The target is a DUF5659 domain-containing protein from Chlamydiia, and the sequence used here may represent a single domain of it. The binding site consists mainly of strands and loops, with a helix at one edge, and mixes hydrophobic and aromatic side chains with several acidic ones.

Target sequence: MKNDFKIIISSDLDYEDLCAEIYFDNQFVAILTQEKGFENLLIEIYPPENKKSWLFKFSEFENILKKAKEKLWEMQKK

Starting antibody Fv: VH: EVQLVESGGGLIQPGGSLRLSCAASGFTLNSSRISWVRQAPGKGLEWVSVIYSDGSTYYADSVKGRFTISRDNSKNTLYLQMSSLRAEDTAVYYCARTHRPKLAYWGQGTMVTVSS VL: DIQMTQSPFTLSASVGDRVTITCRASQSIGGSLNWYQQKPGKAPKLLIYAAFTLTSGVPSRFSGSESGTDFTLTISSLQPEDFATYYCQQRFLLPRTFGQGTKVEIK

Modelled complex:
């Protein structure tokens, strides 16, 4: 396994606003949506396909959430 | 068990109107984003329109002002009202669910032919 | 609008060949790219989403990659059932736009 996170910026299904999608080892983990404004981001977290739960190092997950928020802000400034 | 079934295609003269239907089963339309995508014979795919779960609608420039997407939640059915049809609107029309990145479901398509 | 430029338009290959199809976006799309497979007379089927992630049930011989605005679909060992037309699609902005398609023909 690669043990890496990836962040994908996409249009949300329900709104025009951009979303940040978080993947781990090419599996979908979570999506950050800003339907209530960027200051009030919501996160939807999804279970893994082949096991009961995700197991992440705390600092790595904390960091990817921060990076996802930063990337969302950066890409929507245009 | 998710299914999307298009209907209402046919042969129509230029300037005419036609309404396509997309009957959904296995999920509720009002909780999903549903698009119309078309494919002219021998050509590639072209996105046409989308309706969001909140009822917002968007259109490709090529159909804006002529096509209207809508849904009837009591019938779990999506519609595409087409008017002022042109020869370049000739295509197979698909409805497709593009809901969260895990799933994309497509119907079988319905053929619309615009010809004199 | 975001243009998706796909190449080649047609590709002839033998069973067992490694096949690579490319798709270039006219601007950054944040990695939000899908790959579809379409067989004659059938609706498109989603193979890969988010540039890398295989849809459930898609064989591991399919893979996707990204470098900047360039995206690739690779079939590591072509099988008879892979004869189809392949499309890329961006999910970054409306209107959603597709590449022109790549028809993979078995030689």
């Amino acid at each position: 396994m690669k043990n890496d996170f990836k962040i994908i910026i996409s249009s949300d299904l329900d709104y025009e606003d951009l979303c940040a999608e978080i993947y781990f080892d090419n599996q979908f983990v979570a999506i950050l949506t800003q339907e209530k404004g960027f200051e009030n981001l919501l996160i939807e977290i999804y279970p893994p396909e082949n096991k009961k739960s995700w197991l992440f190092k705390f600092s790595e997950f904390e960091n990817i959430l921060k990076k996802a928020k930063e990337k969302l802000w950066e890409m929507q400034k245009k | 068990e998710v299914q999307l079934v298009e209907s209402g295609g046919g042969l129509i003269q230029p300037g005419g109107s036609l309404r396509l239907s997309c009957a959904a089963s296995g999920f509720t339309l009002n909780s999903s984003r549903i698009s119309w995508v078309r494919q002219a014979p021998g050509k590639g795919l072209e996105w046409v329109s989308v309706i969001y779960s909140d009822g917002s609608t968007y259109y490709a420039d090529s159909v804006k002002g002529r096509f209207t997407i809508s849904r009837d939640n009591s019938k779990n059915t999506l519609y595409l009202q087409m008017s002022s049809l042109r020869a370049e609107d000739t295509a197979v029309y698909y409805c497709a669910r593009t809901h969260r990145p895990k799933l994309a479901y497509w119907g079988q398509g319905t053929m619309v032919t615009v010809s004199s | 609008d975001i243009q998706m430029t796909q190449s080649p338009f047609t590709l002839s290959a033998s069973v067992g060949d490694r096949v690579t199809i490319t798709c270039r976006a006219s601007q950054s799309i944040g990695g939000s790219l899908n790959w579809y497979q379409q067989k004659p007379g059938k609706a498109p089927k989603l193979l890969i989403y988010a540039a890398f992630t295989l849809t459930s049930g898609v064989p591991s011989r399919f893979s996707g990659s990204e470098s900047g605005t360039d995206f690739t679909l690779t079939i590591s060992s072509l099988q008879p059932e892979d004869f189809a037309t392949y499309y890329c699609q961006q999910r970054f902005l409306l209107p959603r736009t597709f590449g022109q398609g790549t028809k993979v023909e078995i030689k």

All structures and binding outcomes described here are computational estimates, and none has been measured. Binder residues carry the prefix H: for the heavy chain or L: for the light chain, while target residues have no prefix. Numbering is sequential along each chain.

## Trial 1: L:Tyr49

The first swap puts histidine in place of L:Tyr49, a framework residue that rests against the target's Tyr23. For this variant, the predicted binding affinity declines sharply. No reliable bound structure emerges, so the cause is uncertain, but the smaller, more polar ring may be a poor partner for Tyr23. Tyrosine stays.

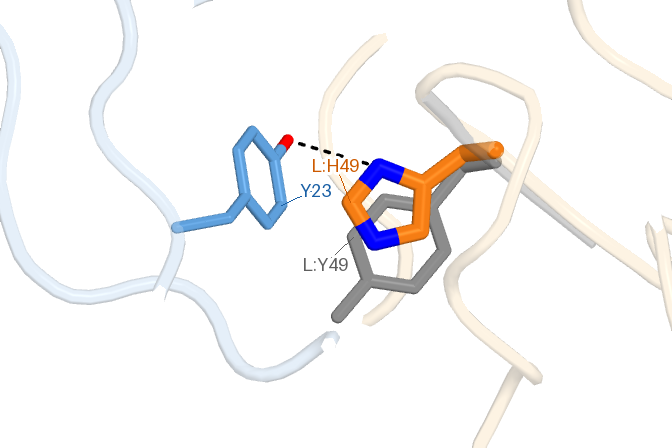
Histidine (orange) in place of L:Tyr49 (gray), with the target's Tyr23 in blue. Each close-up shows one of several predicted models, with close polar atoms joined by dashes; the description keeps to bonds found in a majority of the models.

## Trial 2: H:Tyr58

This trial puts glutamate in place of H:Tyr58, a CDR-H2 residue that touches and hydrogen-bonds to Glu16. The modelled interaction between the target and the variant is essentially unaffected. The glutamate makes no lasting contact, which suggests that the bond to Glu16 contributes little. The swap is not kept.

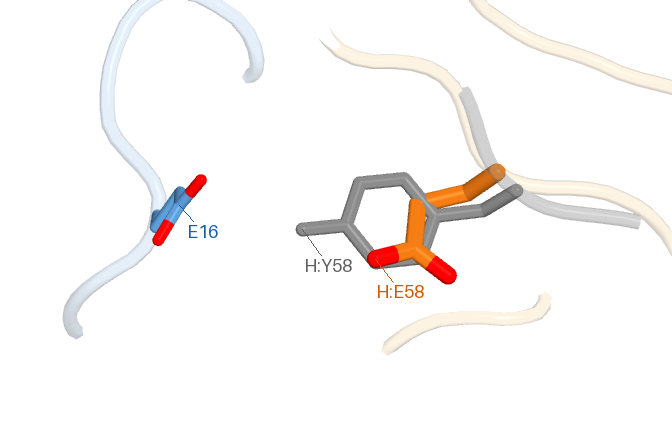
Glutamate in place of H:Tyr58, with the target's Glu16.

## Trial 3: L:Ala50

In CDR-L2, valine goes in place of L:Ala50, which sits against Tyr23. The result is predicted to be a much poorer binder than the best design so far, and alanine stays. The complex cannot be modelled with confidence; a side chain that branches next to the backbone may not fit here.

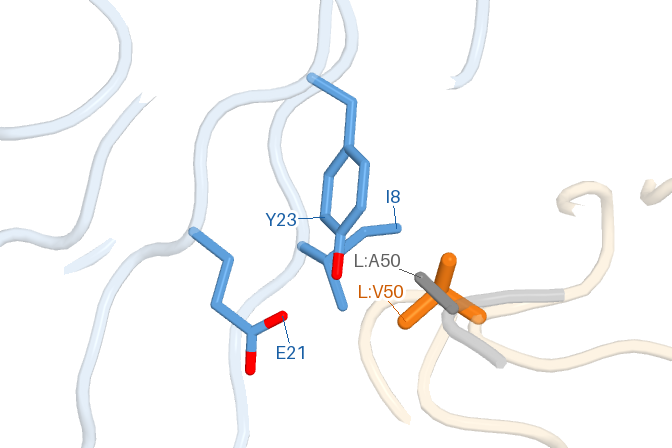
Valine in place of L:Ala50, with the target's Ile8, Glu21 and Tyr23.

## Trial 4: H:His99 and L:Gly30

Two swaps come together: asparagine in place of H:His99, which touches Leu13 from CDR-H3, and arginine in place of L:Gly30, whose backbone in CDR-L1 hydrogen-bonds to that of Ile9. The computed affinity falls steeply, and both are discarded. With no dependable model of the complex, lost packing at Leu13 cannot be distinguished from crowding near Ile9.

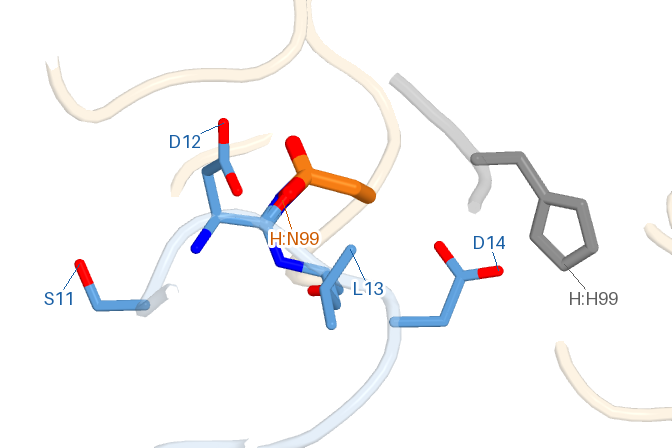
Asparagine in place of H:His99, with target residues Ser11 to Asp14.

## Trial 5: L:Phe92

Isoleucine goes in place of L:Phe92, a CDR-L3 residue that contacts Ile9, Leu18 and Met75 and hydrogen-bonds to Ser11 through its backbone. The predicted interaction suffers badly, so phenylalanine remains. The variant has no credible bound arrangement. Since both side chains are hydrophobic, the patch probably also demands a suitable shape and reach.

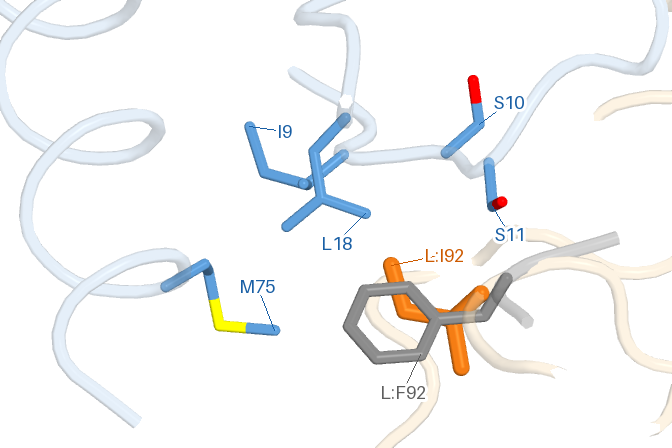
Isoleucine in place of L:Phe92, with the target's Ile9, Ser11, Leu18 and Met75.

## Trial 6: H:Ser53

This swap puts lysine in place of H:Ser53, which hydrogen-bonds to Asp14 from CDR-H2. The variant is expected to bind better than the best design so far and is carried forward. Lysine lies against Asp14, trading the hydrogen bond for packing. Its positive charge plausibly suits this acidic loop, although no salt bridge is seen.

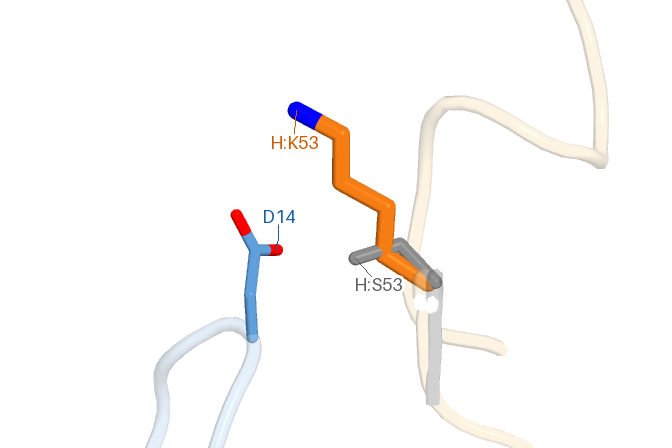
Lysine in place of H:Ser53, with the target's Asp14.

## Trial 7: H:Arg100 and L:Arg91

The trial combines tyrosine in place of H:Arg100 with isoleucine in place of L:Arg91. The first arginine, in CDR-H3, touches Leu13 and hydrogen-bonds to Tyr46; the second, in CDR-L3, forms salt bridges with Asp12 and Glu21 and a backbone bond with Ser11. Predicted affinity declines sharply, and both arginines stay.

H:Tyr100 only grazes Leu13, while L:Ile91 keeps a backbone bond to Ser11 but cannot form salt bridges. L:Arg96 also loses its bond to Ser11, and H:Asp54 approaches the like-charged Glu16. Poorer charge matching is a likely cause, though neither swap is tested alone.

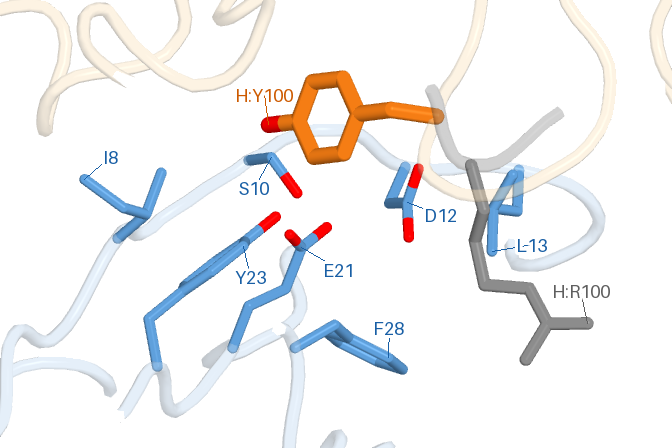
Tyrosine in place of H:Arg100, with target residues including Asp12, Leu13, Glu21 and Phe28.

## Trial 8: L:Phe92

Here leucine goes in place of L:Phe92, whose ring contacts Ile9, Leu18 and Met75. The modelled interaction suffers, and the swap is dropped. Leucine retains Ile9, Met75 and the backbone bond to Ser11 but misses Leu18. Among other shifts, L:Gly30 loses its bond to Ile9. Less complete coverage of the hydrophobic patch may explain the decline.

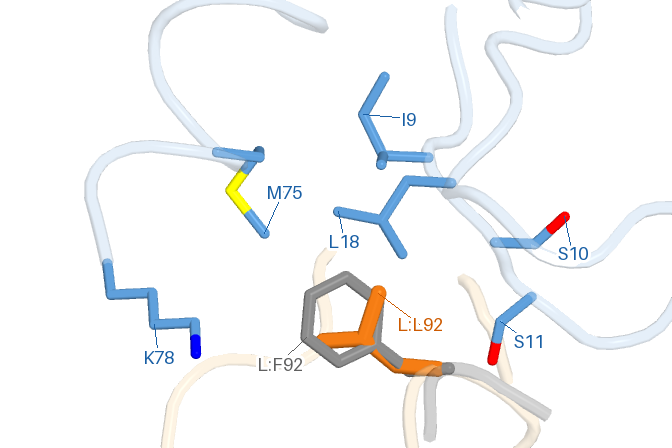
Leucine in place of L:Phe92, with the target's Ile9, Leu18, Met75 and Lys78.

## Trial 9: H:Tyr52 and L:Ser56

This variant has glutamate in place of H:Tyr52, which lies across Leu13, Asp14 and Tyr15 from CDR-H2, and tyrosine in place of L:Ser56, a CDR-L2 residue with no stable target contact. It is predicted to be a far poorer binder, and neither swap is kept. No trustworthy complex is obtained. Exchanging an aromatic ring for a negative charge beside an acidic loop is the likelier cause, but the pairing leaves that unproven.

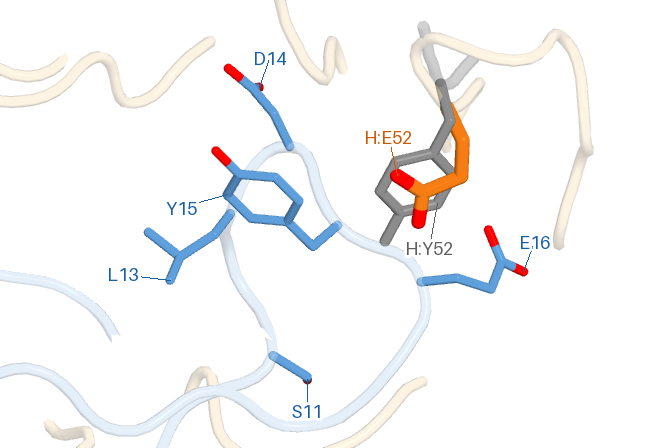
Glutamate in place of H:Tyr52, with the target's Leu13, Asp14, Tyr15 and Glu16.

## Trial 10: H:Arg33

In CDR-H1, glycine goes in place of H:Arg33, which at this stage forms a salt bridge with Asp12. The predicted binding affinity improves, and the variant becomes the best design so far.

The glycine backbone hydrogen-bonds to Asp14, H:Lys53 gains contact with Tyr15, and H:Arg100 with Asp14. In the light chain, L:Gly30 loses its bond to Ile9 and L:Ser32 its packing against Ser10. Removing the long side chain may let the target loop settle against the heavy chain, outweighing the lost salt bridge.

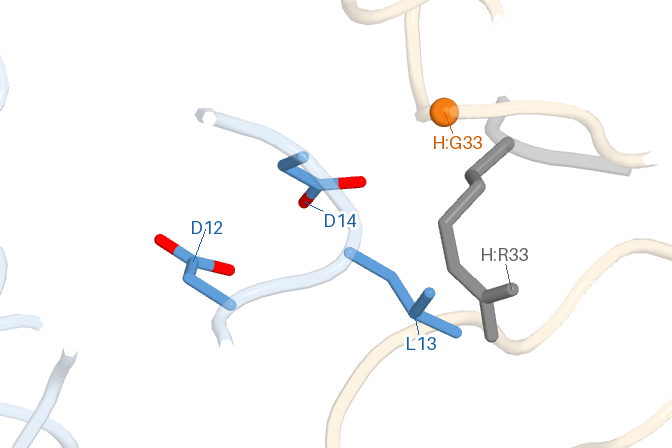
Glycine in place of H:Arg33, with the target's Asp12, Leu13 and Asp14.

## Trial 11: L:Gly30 and L:Ser32

CDR-L1 receives serine in place of L:Gly30, now without a lasting contact, and alanine in place of L:Ser32, which brushes Ile8, Ile9 and Ser10. The computed interaction benefits, and both swaps are carried forward.

L:Ser30 hydrogen-bonds to the Ile9 backbone and contacts Ile9 and Met75, while L:Ala32 touches the strand as lightly as its predecessor. L:Ala50 gains a backbone bond to Lys6. The new serine contacts offer a plausible explanation, but the gain can be credited only to the pair.

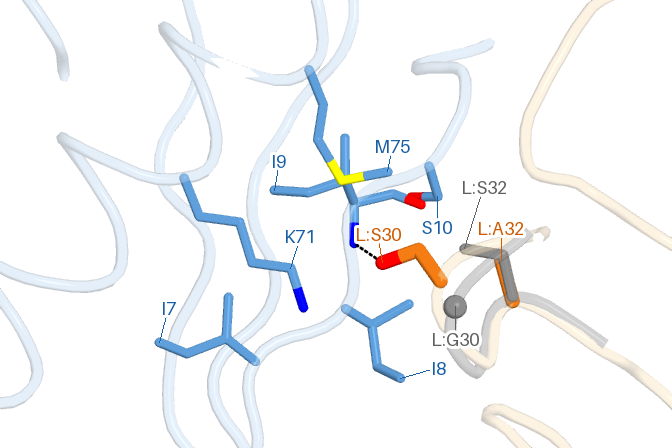
Serine in place of L:Gly30 and alanine in place of L:Ser32, with the target's Ile7 to Ser10, Lys71 and Met75.

## Trial 12: L:Gly31

Between those two positions, phenylalanine goes in place of L:Gly31, which only skims Ile8. The variant is expected to be a poorer binder, so glycine stays. The ring does pack against Ile8, but L:Ser30 loses its packing with Ile9 and L:Ala50 its bond to Lys6. The added bulk may displace its neighbours from the strand.

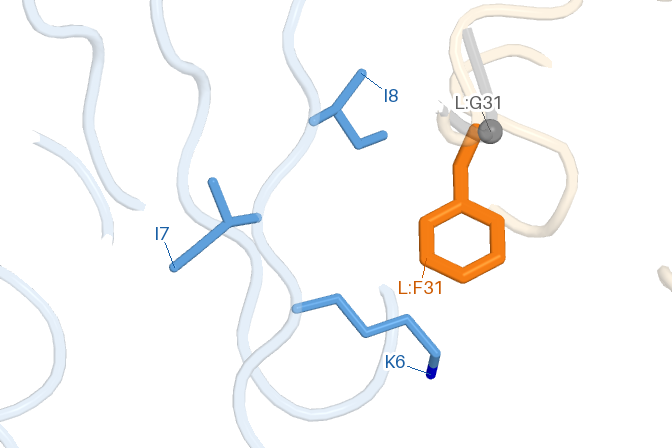
Phenylalanine in place of L:Gly31, with the target's Lys6, Ile7 and Ile8.

## Trial 13: L:Leu94

This trial puts valine in place of L:Leu94, which rests on Ser11 from CDR-L3. Predicted affinity holds steady, and the swap is not adopted. The shorter valine hardly reaches Ser11, and H:Arg100 no longer packs against Asp14, so both contacts appear to matter little.

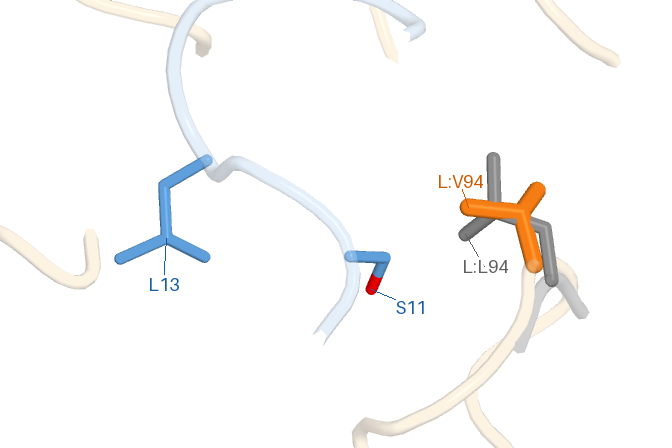
Valine in place of L:Leu94, with the target's Ser11 and Leu13.

## Trial 14: L:Phe92

Leucine in place of L:Phe92 returns in the updated design, where the ring contacts Ile9 and Met75. The modelled interaction is largely unaffected, and phenylalanine is retained.

Leucine preserves both contacts and the backbone bond with Ser11, although L:Ser30 loses its hold on Ile9 and L:Ala50 its bond to Lys6. The difference from trial 8 may arise because phenylalanine no longer engages Leu18, leaving less for leucine to lose.

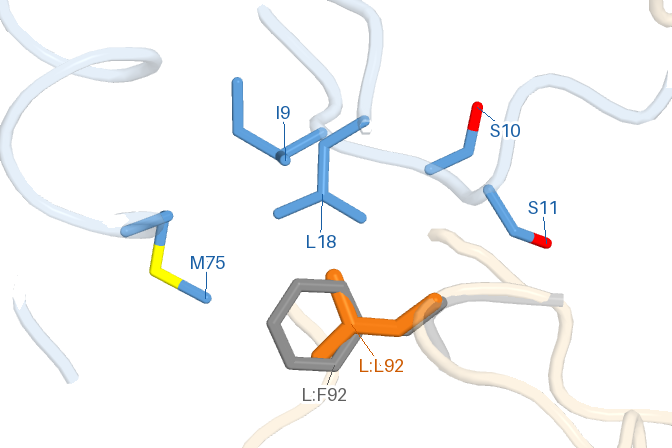
Leucine in place of L:Phe92, with the target's Ile9, Ser11, Leu18 and Met75.

## Trial 15: H:Gly33 and L:Ser30

The swaps are tyrosine in place of H:Gly33, whose backbone bonds to Asp14, and arginine in place of L:Ser30, which engages Ile9 and Met75. This is predicted to be a much poorer binder, and both are rejected. The variant cannot be placed reliably on the target. Either large side chain could crowd the interface; arginine at this light-chain position also features in trial 4, but never alone.

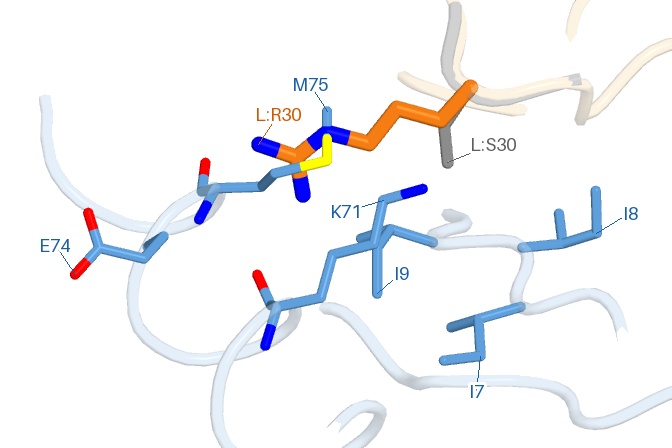
Arginine in place of L:Ser30, overlaid on the earlier design's pose, with the target's Ile9, Lys71, Glu74 and Met75.

## Trial 16: H:Pro101

In CDR-H3, alanine goes in place of H:Pro101, which lies against Phe28. The computed affinity stays about level, and proline is kept. Alanine gives up Phe28 and makes only glancing contact with Ser10, Ser11, Cys19 and Glu21. The proline ring therefore seems dispensable.

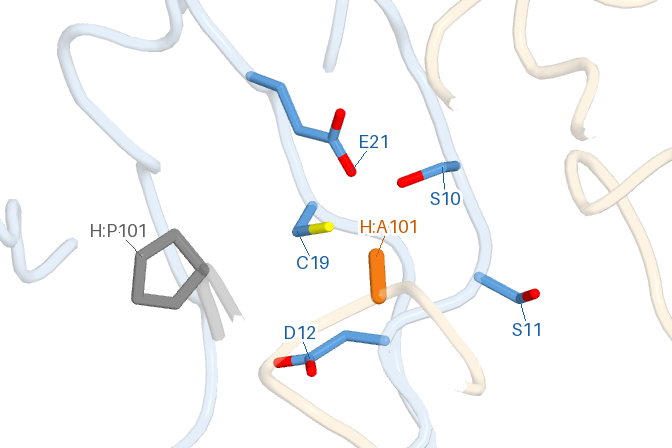
Alanine in place of H:Pro101, with the old binder overlaid on the new pose, beside the target's Ser10 to Asp12, Cys19 and Glu21.

## Trial 17: H:Gly33 and L:Arg91

This trial pairs tryptophan in place of H:Gly33, the backbone partner of Asp14, with asparagine in place of L:Arg91, which bonds to Ser11 and forms a salt bridge with Glu21. The predicted interaction suffers, and neither swap is kept.

Tryptophan contacts Leu13 and Asp14 and hydrogen-bonds to the Leu13 backbone, while H:Tyr52 loses contact with Leu13. Asparagine keeps the backbone bonds to Ser11, and H:Lys102 takes over the salt bridge with Glu21. The interface appears to compensate only partly, and the cost cannot be assigned to one swap.

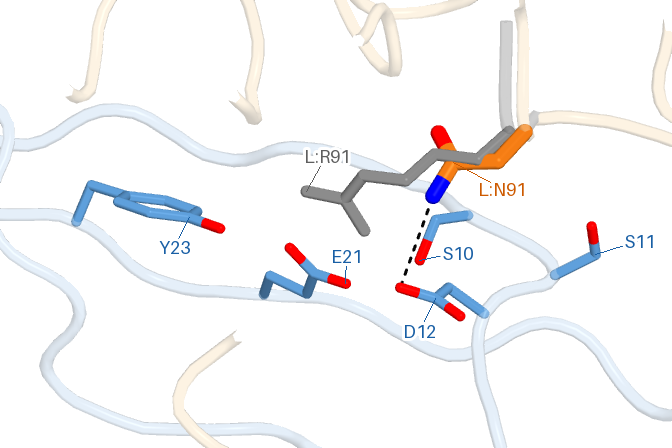
Asparagine in place of L:Arg91, with the target's Ser10 to Asp12, Glu21 and Tyr23.

## Trial 18: L:Ala50

Lysine goes in place of L:Ala50, which now touches Ile8 and Tyr23 and bonds to Lys6 through its backbone. The variant is expected to bind less well than the best design so far, so alanine stays. Lysine keeps both packing contacts but loses the bond, and L:Thr53 no longer packs against Asn26. Together with the valine result, this suggests a space best suited to a small side chain.

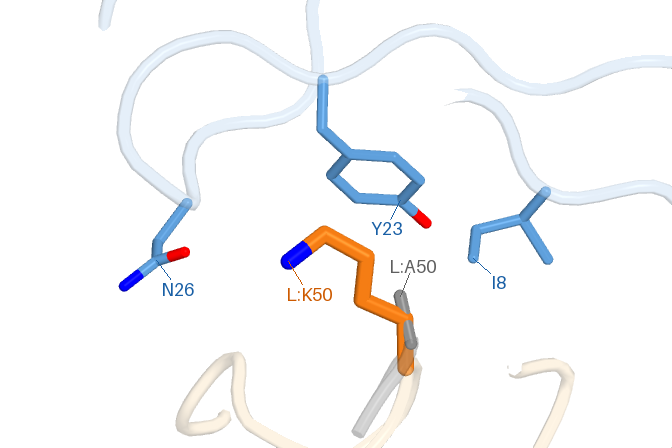
Lysine in place of L:Ala50, with the target's Ile8, Tyr23 and Asn26.

## The resulting design

The best design overall is that of trial 11, which is predicted to bind far better than the starting Fv. It carries glycine in place of H:Arg33, lysine in place of H:Ser53, serine in place of L:Gly30 and alanine in place of L:Ser32.

Final sequence: VH: EVQLVESGGGLIQPGGSLRLSCAASGFTLNSSGISWVRQAPGKGLEWVSVIYKDGSTYYADSVKGRFTISRDNSKNTLYLQMSSLRAEDTAVYYCARTHRPKLAYWGQGTMVTVSS VL: DIQMTQSPFTLSASVGDRVTITCRASQSISGALNWYQQKPGKAPKLLIYAAFTLTSGVPSRFSGSESGTDFTLTISSLQPEDFATYYCQQRFLLPRTFGQGTKVEIK

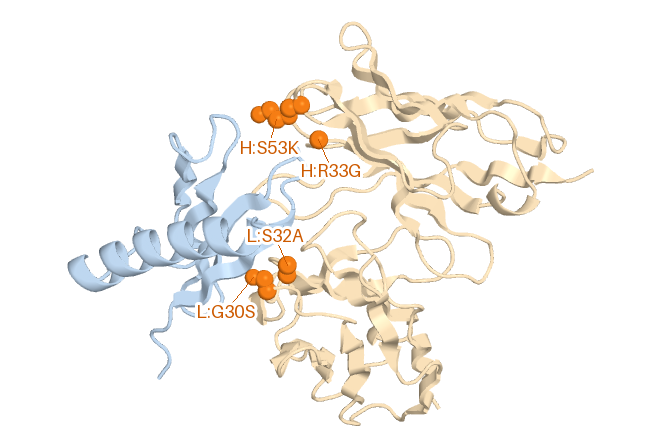
The whole final complex, with the target in pale blue, the binder in pale orange and the side chains that differ from the start as orange spheres.

## What the target asks of a binder

Around the acidic loop from Asp12 to Glu16, the predictions favor aromatic packing and well-placed positive charge. H:Tyr52 covers Leu13 to Glu16, H:Lys53 lies against Asp14 and Tyr15, and H:Arg100 forms salt bridges with Asp12, Asp14 and Glu44. Nearby, L:Arg91 pairs with Glu21. Charge does not help everywhere, however: H:Gly33, which meets Asp14 with its backbone, is preferred to arginine.

On the light-chain side, the predictions favor small residues close to the target's strands, namely L:Ser30 and L:Ala32 as a pair, L:Gly31 and L:Ala50. They also favor L:Tyr49 against Tyr23 and L:Phe92 against Ile9 and Met75, with leucine matching that phenylalanine only in the later design. CDR-L3 holds Ser11 through hydrogen bonds from L:Arg91, L:Phe92 and L:Arg96. H:Tyr58, H:Pro101 and L:Leu94 each tolerate the one swap tried.

The models argue against enlarging L:Gly31 or L:Ala50, against histidine in place of L:Tyr49 and against isoleucine in place of L:Phe92. On the weaker evidence of paired swaps, they also disfavor a bulky residue in place of H:Gly33 or L:Ser30, an acidic one in place of H:Tyr52, and the removal of H:Arg100 or L:Arg91.